User: The target is Spore coat protein.

Target sequence: MAKKKYAPHEVLEVHEVLTVKTASAAKSSMMQGLVADKELRKLLEEDVKASQKAIDELKGILEEADKEAI

Starting minibinder sequence: SSIRLTIRLFPGAVEQLVDLFRKLIKYVKKSSDPEDKIIIELLKQEAQNDIIKIYDILLRRSGFTPEELEEIDKQFEKFKEAYEALRKALD

The two are predicted to dock like this:
Amino acid sequence: MAKKKYAPHEVLEVHEVLTVKTASAAKSSMMQGLVADKELRKLLEEDVKASQKAIDELKGILEEADKEAI
Amino acid sequence: SSIRLTIRLFPGAVEQLVDLFRKLIKYVKKSSDPEDKIIIELLKQEAQNDIIKIYDILLRRSGFTPEELEEIDKQFEKFKEAYEALRKALD
Repeated sequence: MAKKKYAPHEVLEVHEVLTVKTASAAKSSMMQGLVADKELRKLLEEDVKASQKAIDELKGILEEADKEAI
Repeated sequence: SSIRLTIRLFPGAVEQLVDLFRKLIKYVKKSSDPEDKIIIELLKQEAQNDIIKIYDILLRRSGFTPEELEEIDKQFEKFKEAYEALRKALD
């Protein structure tokens, strides 16, 4: 059986950071909706996309950790 | 493996915000719209709050090496420099 890649506290840290980044992406998306200027809105859109990529990476780590637990 | 995960999470978060702040500074220098400045001020404050939260989450992990502490300090300084530059641009 392969050795676990992530310690339990690391999995918890990923969950907590995922919560922070998910809330941040939602706030940026809401602020994007308040902006009429197309240039500023595009900057926020790019930031939301970067946050979504980071969120996906964190979710991938959690999925990997779940497979190791089973 | 746990050291690499910890090291990547904080620098990645800082790098994303520094990049955003640099773009916002260029935007603010071209625009003086008061409503846009209010939104950018809120983004600046929320970014600082997010960085502090992530920093606290990661620091609960005991046993940072001197190299990890040095990297964390360097990243926090990068964020502070970008934050100050954006704050000045909004003035």

Expert: Every structure and every change in binding described here is a prediction rather than a measurement.

User: What do the binder substitutions L5R and Y27F do?

Expert: The mutant ranks about the same, so the starting sequence remains the working design. Both positions lie in the binder's first helix. L5 rests against target Y6, V14 and I61, whereas arginine keeps only I61. F27 gives up tyrosine's hydrogen bond to target D37 but still lies against D37, E39 and L40, suggesting that the hydroxyl is dispensable.

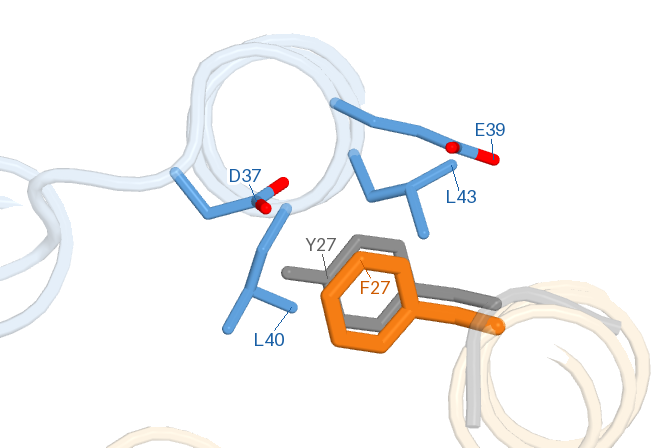
Y27F near target D37, E39, L40 and L43, with the old side chain gray, the new one orange and target residues blue. Here and below, any dashes link polar atoms that lie close in one sampled model; the text counts only contacts that most of the models share.

User: What about L24K?

Expert: It ranks worse. This first-helix leucine only grazes target L40 and L43. Lysine forms a salt bridge with target D47, but binder Q16 loses its hydrogen bonds to target D47 and S51. The new charge pair may displace a more useful interaction.

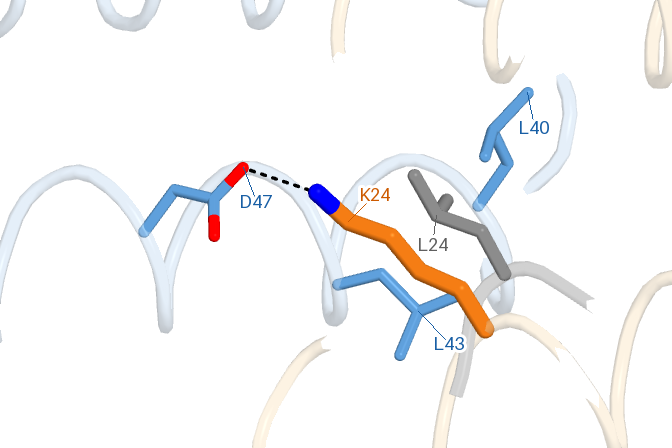
L24K beside target L40, L43 and D47.

User: And I39F with L43F?

Expert: This mutant is expected to be a weaker binder. In the second helix, F39 retains isoleucine's contact with target V35 but loses L34, while F43 meets target M31 and L44 as leucine does. The rings may be too bulky for this hydrophobic patch, though neither is tested alone.

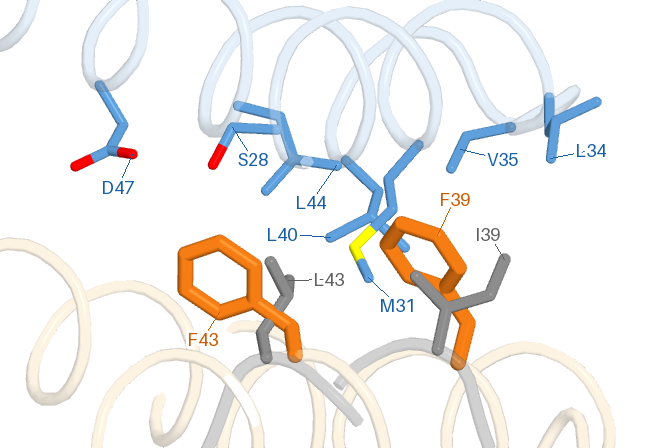
I39F and L43F among target M31, L34, V35, L40 and L44.

User: How does I57Y fare?

Expert: By the model, it is less likely to bind. I57, in the second helix, sits against target E13, E16 and V17. Tyrosine keeps the glutamates but loses V17, and binder K53 leaves target V20. Hydrogen bonds gained elsewhere apparently do not make up for the lost nonpolar contact.

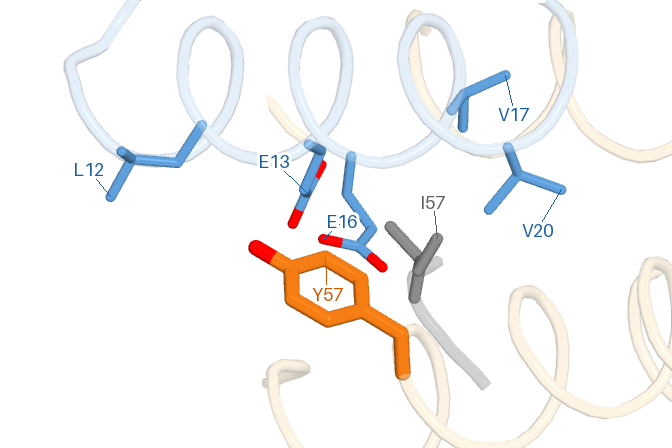
I57Y with target L12, E13, E16, V17 and V20.

User: What happens with Y27V?

Expert: The design ranks worse. Valine touches only target E39, giving up L40 and both the contact and the hydrogen bond with D37. It is probably too short to span the surface that the ring covers.

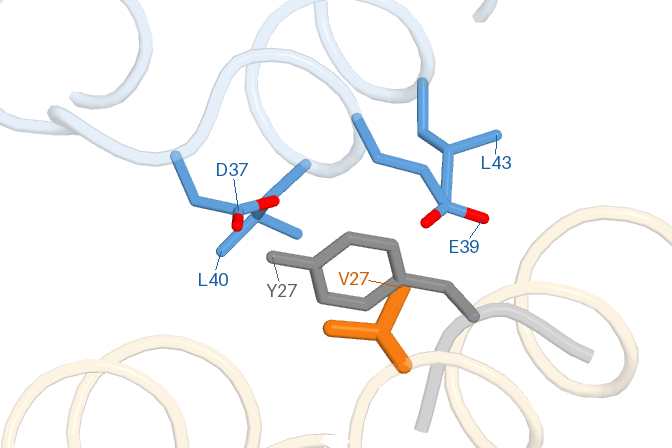
Y27V near target D37, E39, L40 and L43.

User: What about K23T together with E46W?

Expert: Weaker binding is predicted. Threonine in the first helix stays against target L43 but loses lysine's salt bridge to target E46. At the binder's own position 46, in the second helix, tryptophan touches target K27 and M31 but cannot form glutamate's salt bridge with K27. Either substitution could be responsible.

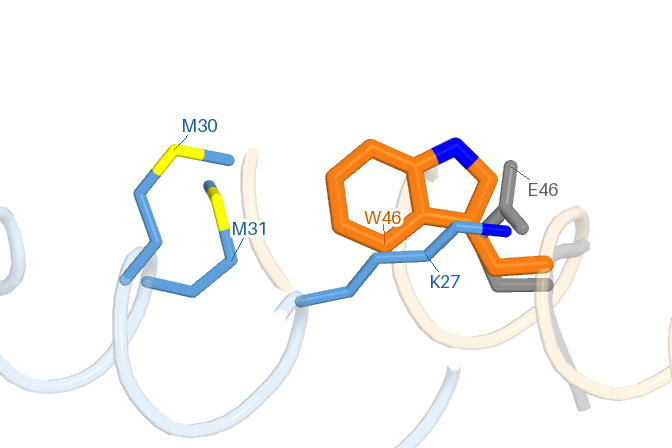
Binder E46W beside target K27, M30 and M31.

User: And L43V with G63S?

Expert: This mutant ranks better and becomes the working design. The smaller valine keeps target M31 and lets go of L44. Position 63, in a binder loop, has no lasting target contact as glycine or serine, but neighbouring S62 gains a hydrogen bond to target E13. Serine may steady the loop, or valine may ease the fit; their effects cannot be separated.

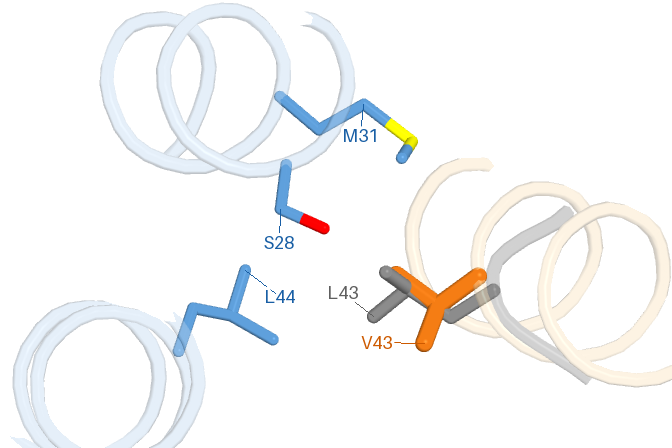
Binder L43V with target S28, M31 and L44.

User: What does Y27M do to that design?

Expert: It ranks far worse. Methionine still reaches target E39, L40 and L43, but loses both the hydrogen bond and the contact with D37. Valine also loses D37, while the tolerated phenylalanine stays against it, so an aromatic ring covering that spot seems to matter.

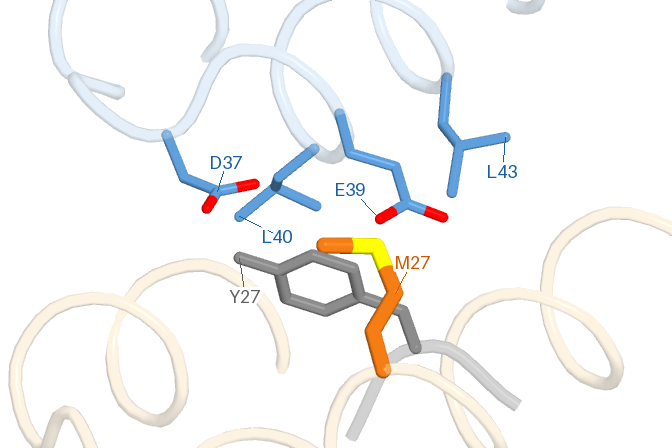
Y27M beside target D37, E39, L40 and L43.

User: How about R61S and S62G?

Expert: The ranking is essentially unchanged, and neither is kept. At the end of the second helix, R61 touches target E13 and forms a salt bridge with E16. Serine loses E16 but hydrogen bonds to E13, while G62 in the loop drops its link to E13. That hydrogen bond in effect moves one residue along, which may soften the loss.

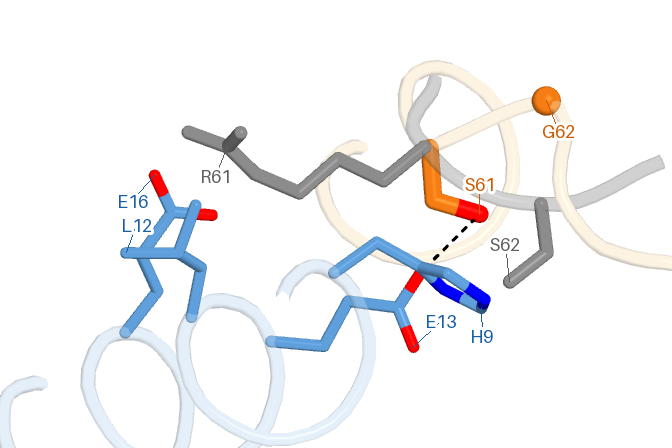
R61S and S62G near target H9, L12, E13 and E16.

User: What about A13Q with E46D?

Expert: The mutant is about as likely to bind, by the model, so the working design stays. In the first helix, glutamine turns alanine's glancing contact with target K21 into a hydrogen bond. D46 keeps the salt bridge to target K27, lies against K27 and M31, and hydrogen bonds to S24. The added contacts do not explain the flat result.

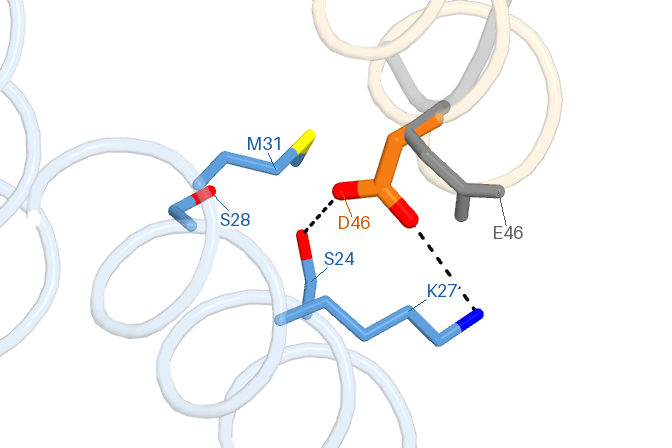
Binder E46D among target S24, K27, S28 and M31.

User: And L20Y with R60N?

Expert: Together they rank worse. In the first helix, Y20 adds target L43 to leucine's contact with D47, while N60 in the second loses arginine's salt bridge to target E16. Binder Q16 also loses its hydrogen bond to the target D47 backbone, and binder V43 leaves target M31. The cost could come from either substitution.

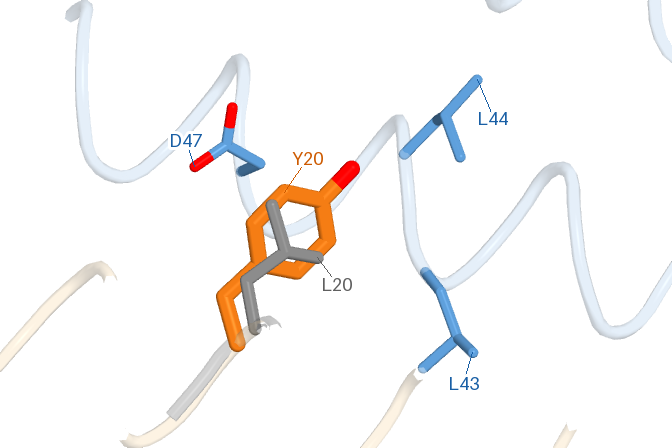
L20Y beside target L43, L44 and D47.

User: What does E46N do alone?

Expert: It is expected to make a stronger binder, and it joins the working design. Asparagine trades the salt bridge with target K27 for hydrogen bonds to target S28 and to the side chain and backbone of S24, while resting against K27 and M31. Nearby, binder D50 gives up target V20 and its hydrogen bond to S24, and pairs with target K21. The similarly sized aspartate brings no gain alongside A13Q, so the advantage may lie in the amide, which donates hydrogen bonds as well as accepting them.

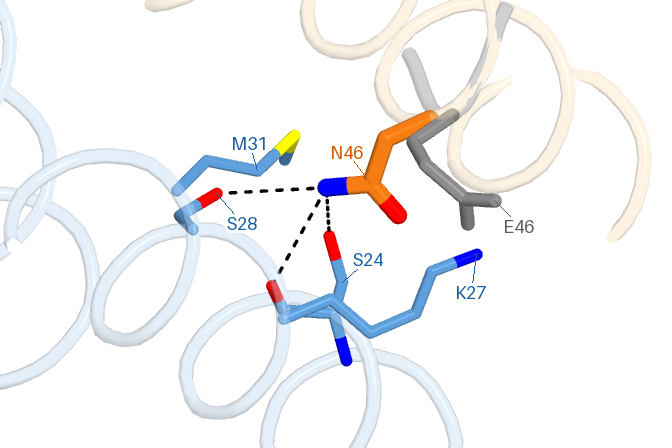
Binder E46N among target S24, K27, S28 and M31.

User: How do Q16M and L42R fare?

Expert: The model makes this mutant far less likely to bind. M16, in the first helix, still touches target A50 but cannot reproduce glutamine's hydrogen bonds to D47 and S51. Position 42, in the second helix, only brushes target M31 as leucine or arginine. The lost hydrogen bonds are the likelier cause, though arginine may contribute.

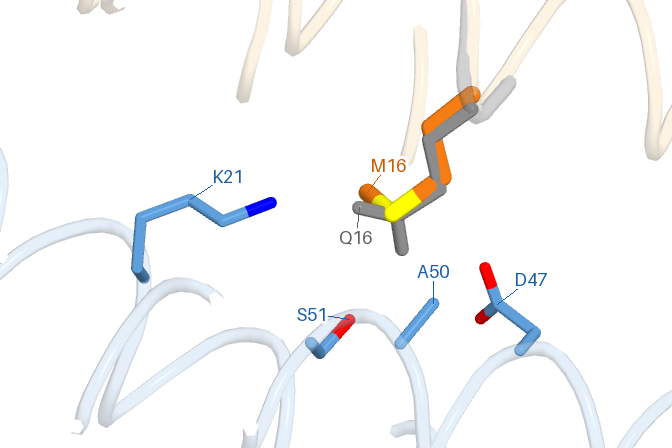
Q16M with target K21, D47, A50 and S51.

User: What about L24M?

Expert: It ranks worse than the working design. Leucine lightly touches target L40, L43 and L44, and methionine only L43. Elsewhere, binder N46 loses its hydrogen bond to the target S24 backbone, and binder D50 swaps its salt bridge with target K21 for a hydrogen bond to S24. With lysine also unfavorable here, leucine may help position the helices.

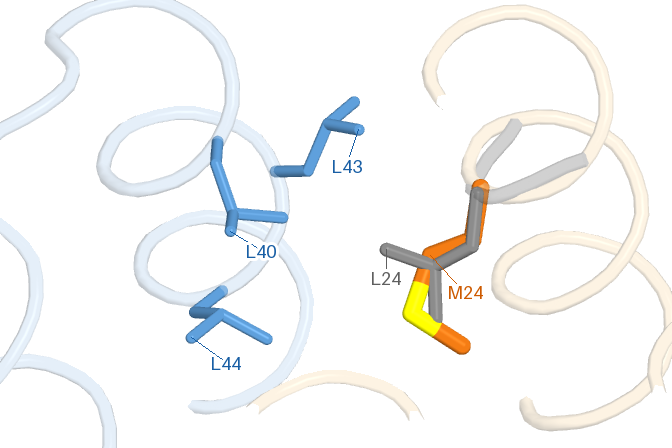
L24M near target L40, L43 and L44.

User: And K30R with K53V?

Expert: The pair is expected to weaken binding. R30 in the first helix preserves lysine's salt bridge to target E39, and V53 in the second preserves the contact with target V20. Binder D50 shifts from resting against target S24 to hydrogen bonding with it. These small differences leave the result unexplained.

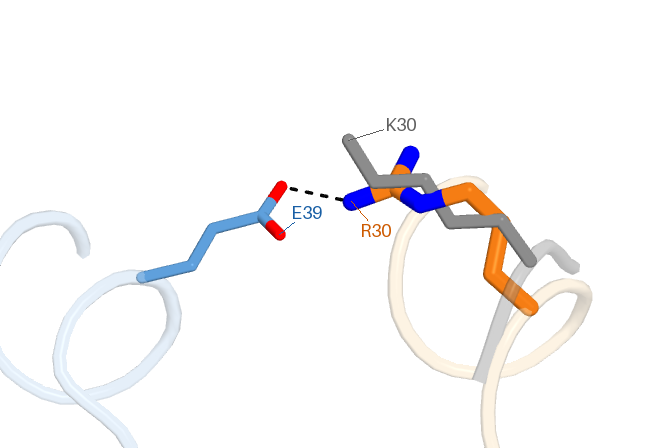
K30R beside target E39.

User: What happens with L42M and D50E?

Expert: The mutant ranks better, and both substitutions are carried forward. In the second helix, M42 settles against target M31, which leucine only skims. E50 keeps the salt bridge to target K21 and adds a hydrogen bond to S24, although binder L5 loses target V14. Extra reach plausibly helps at either position, but neither can be credited alone.

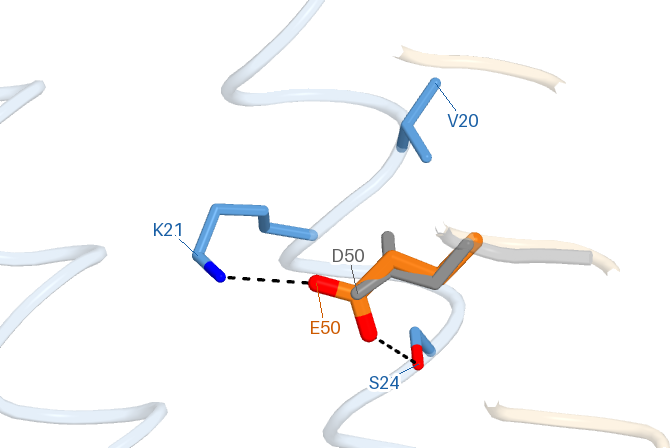
D50E with target V20, K21 and S24.

User: How about L9V with L20F?

Expert: It ranks about level with the working design, which stays as it is. In the first helix, valine loosens leucine's contact with target L58, while F20 keeps target D47 and adds L43 and L44. A loss at one site may offset a gain at the other, or both may matter little.

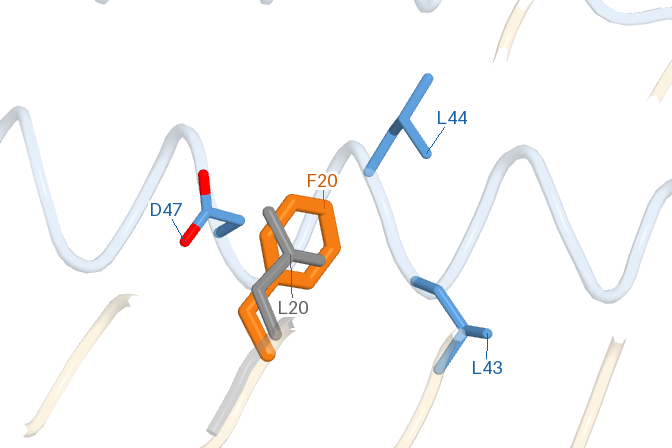
L20F beside target L43, L44 and D47.

User: Which design is best overall?

Expert: The one carrying L42M, L43V, E46N, D50E and G63S. It ranks far better than the start, and its interface is predicted with confidence.

Final sequence: SSIRLTIRLFPGAVEQLVDLFRKLIKYVKKSSDPEDKIIIEMVKQNAQNEIIKIYDILLRRSSFTPEELEEIDKQFEKFKEAYEALRKALD

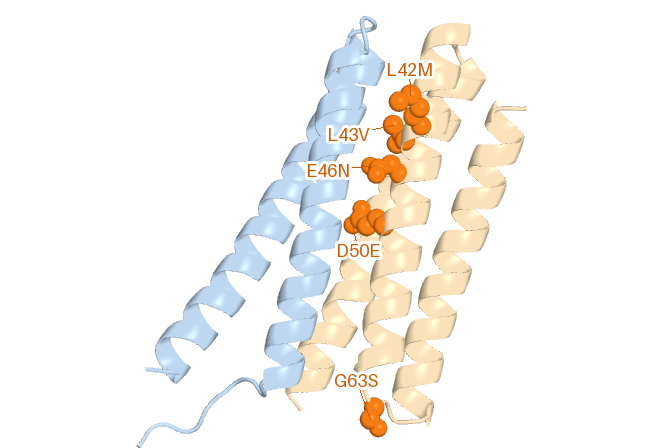
The final complex, with the target pale blue, the binder pale orange and the side chains that differ from the start as orange spheres.

User: What does this target want from a binder?

Expert: The predictions favor two helices that combine well-placed hydrogen bonds with nonpolar contact. On the binder's first helix, they favor glutamine at 16, bonding to target D47 and S51, and an aromatic ring at 27, covering target D37, E39 and L40. Leucine is preferred at 24 despite its slight contact.

On the second helix, the clearest gain is a neutral amide at 46, facing target S24 and S28. Paired substitutions also support glutamate at 50, reaching target K21 and S24, and methionine at 42 and valine at 43 against target M31, along with serine at loop position 63. Isoleucine at 57 suits target V17.

The predictions disfavor replacing the ring at binder position 27 with valine or methionine, or placing lysine or methionine at 24 or tyrosine at 57. Less certainly, they argue against a nonpolar residue at 16 and against phenylalanines at both 39 and 43. An added salt bridge or a larger side chain is best avoided where it costs the hydrogen bonds already in place.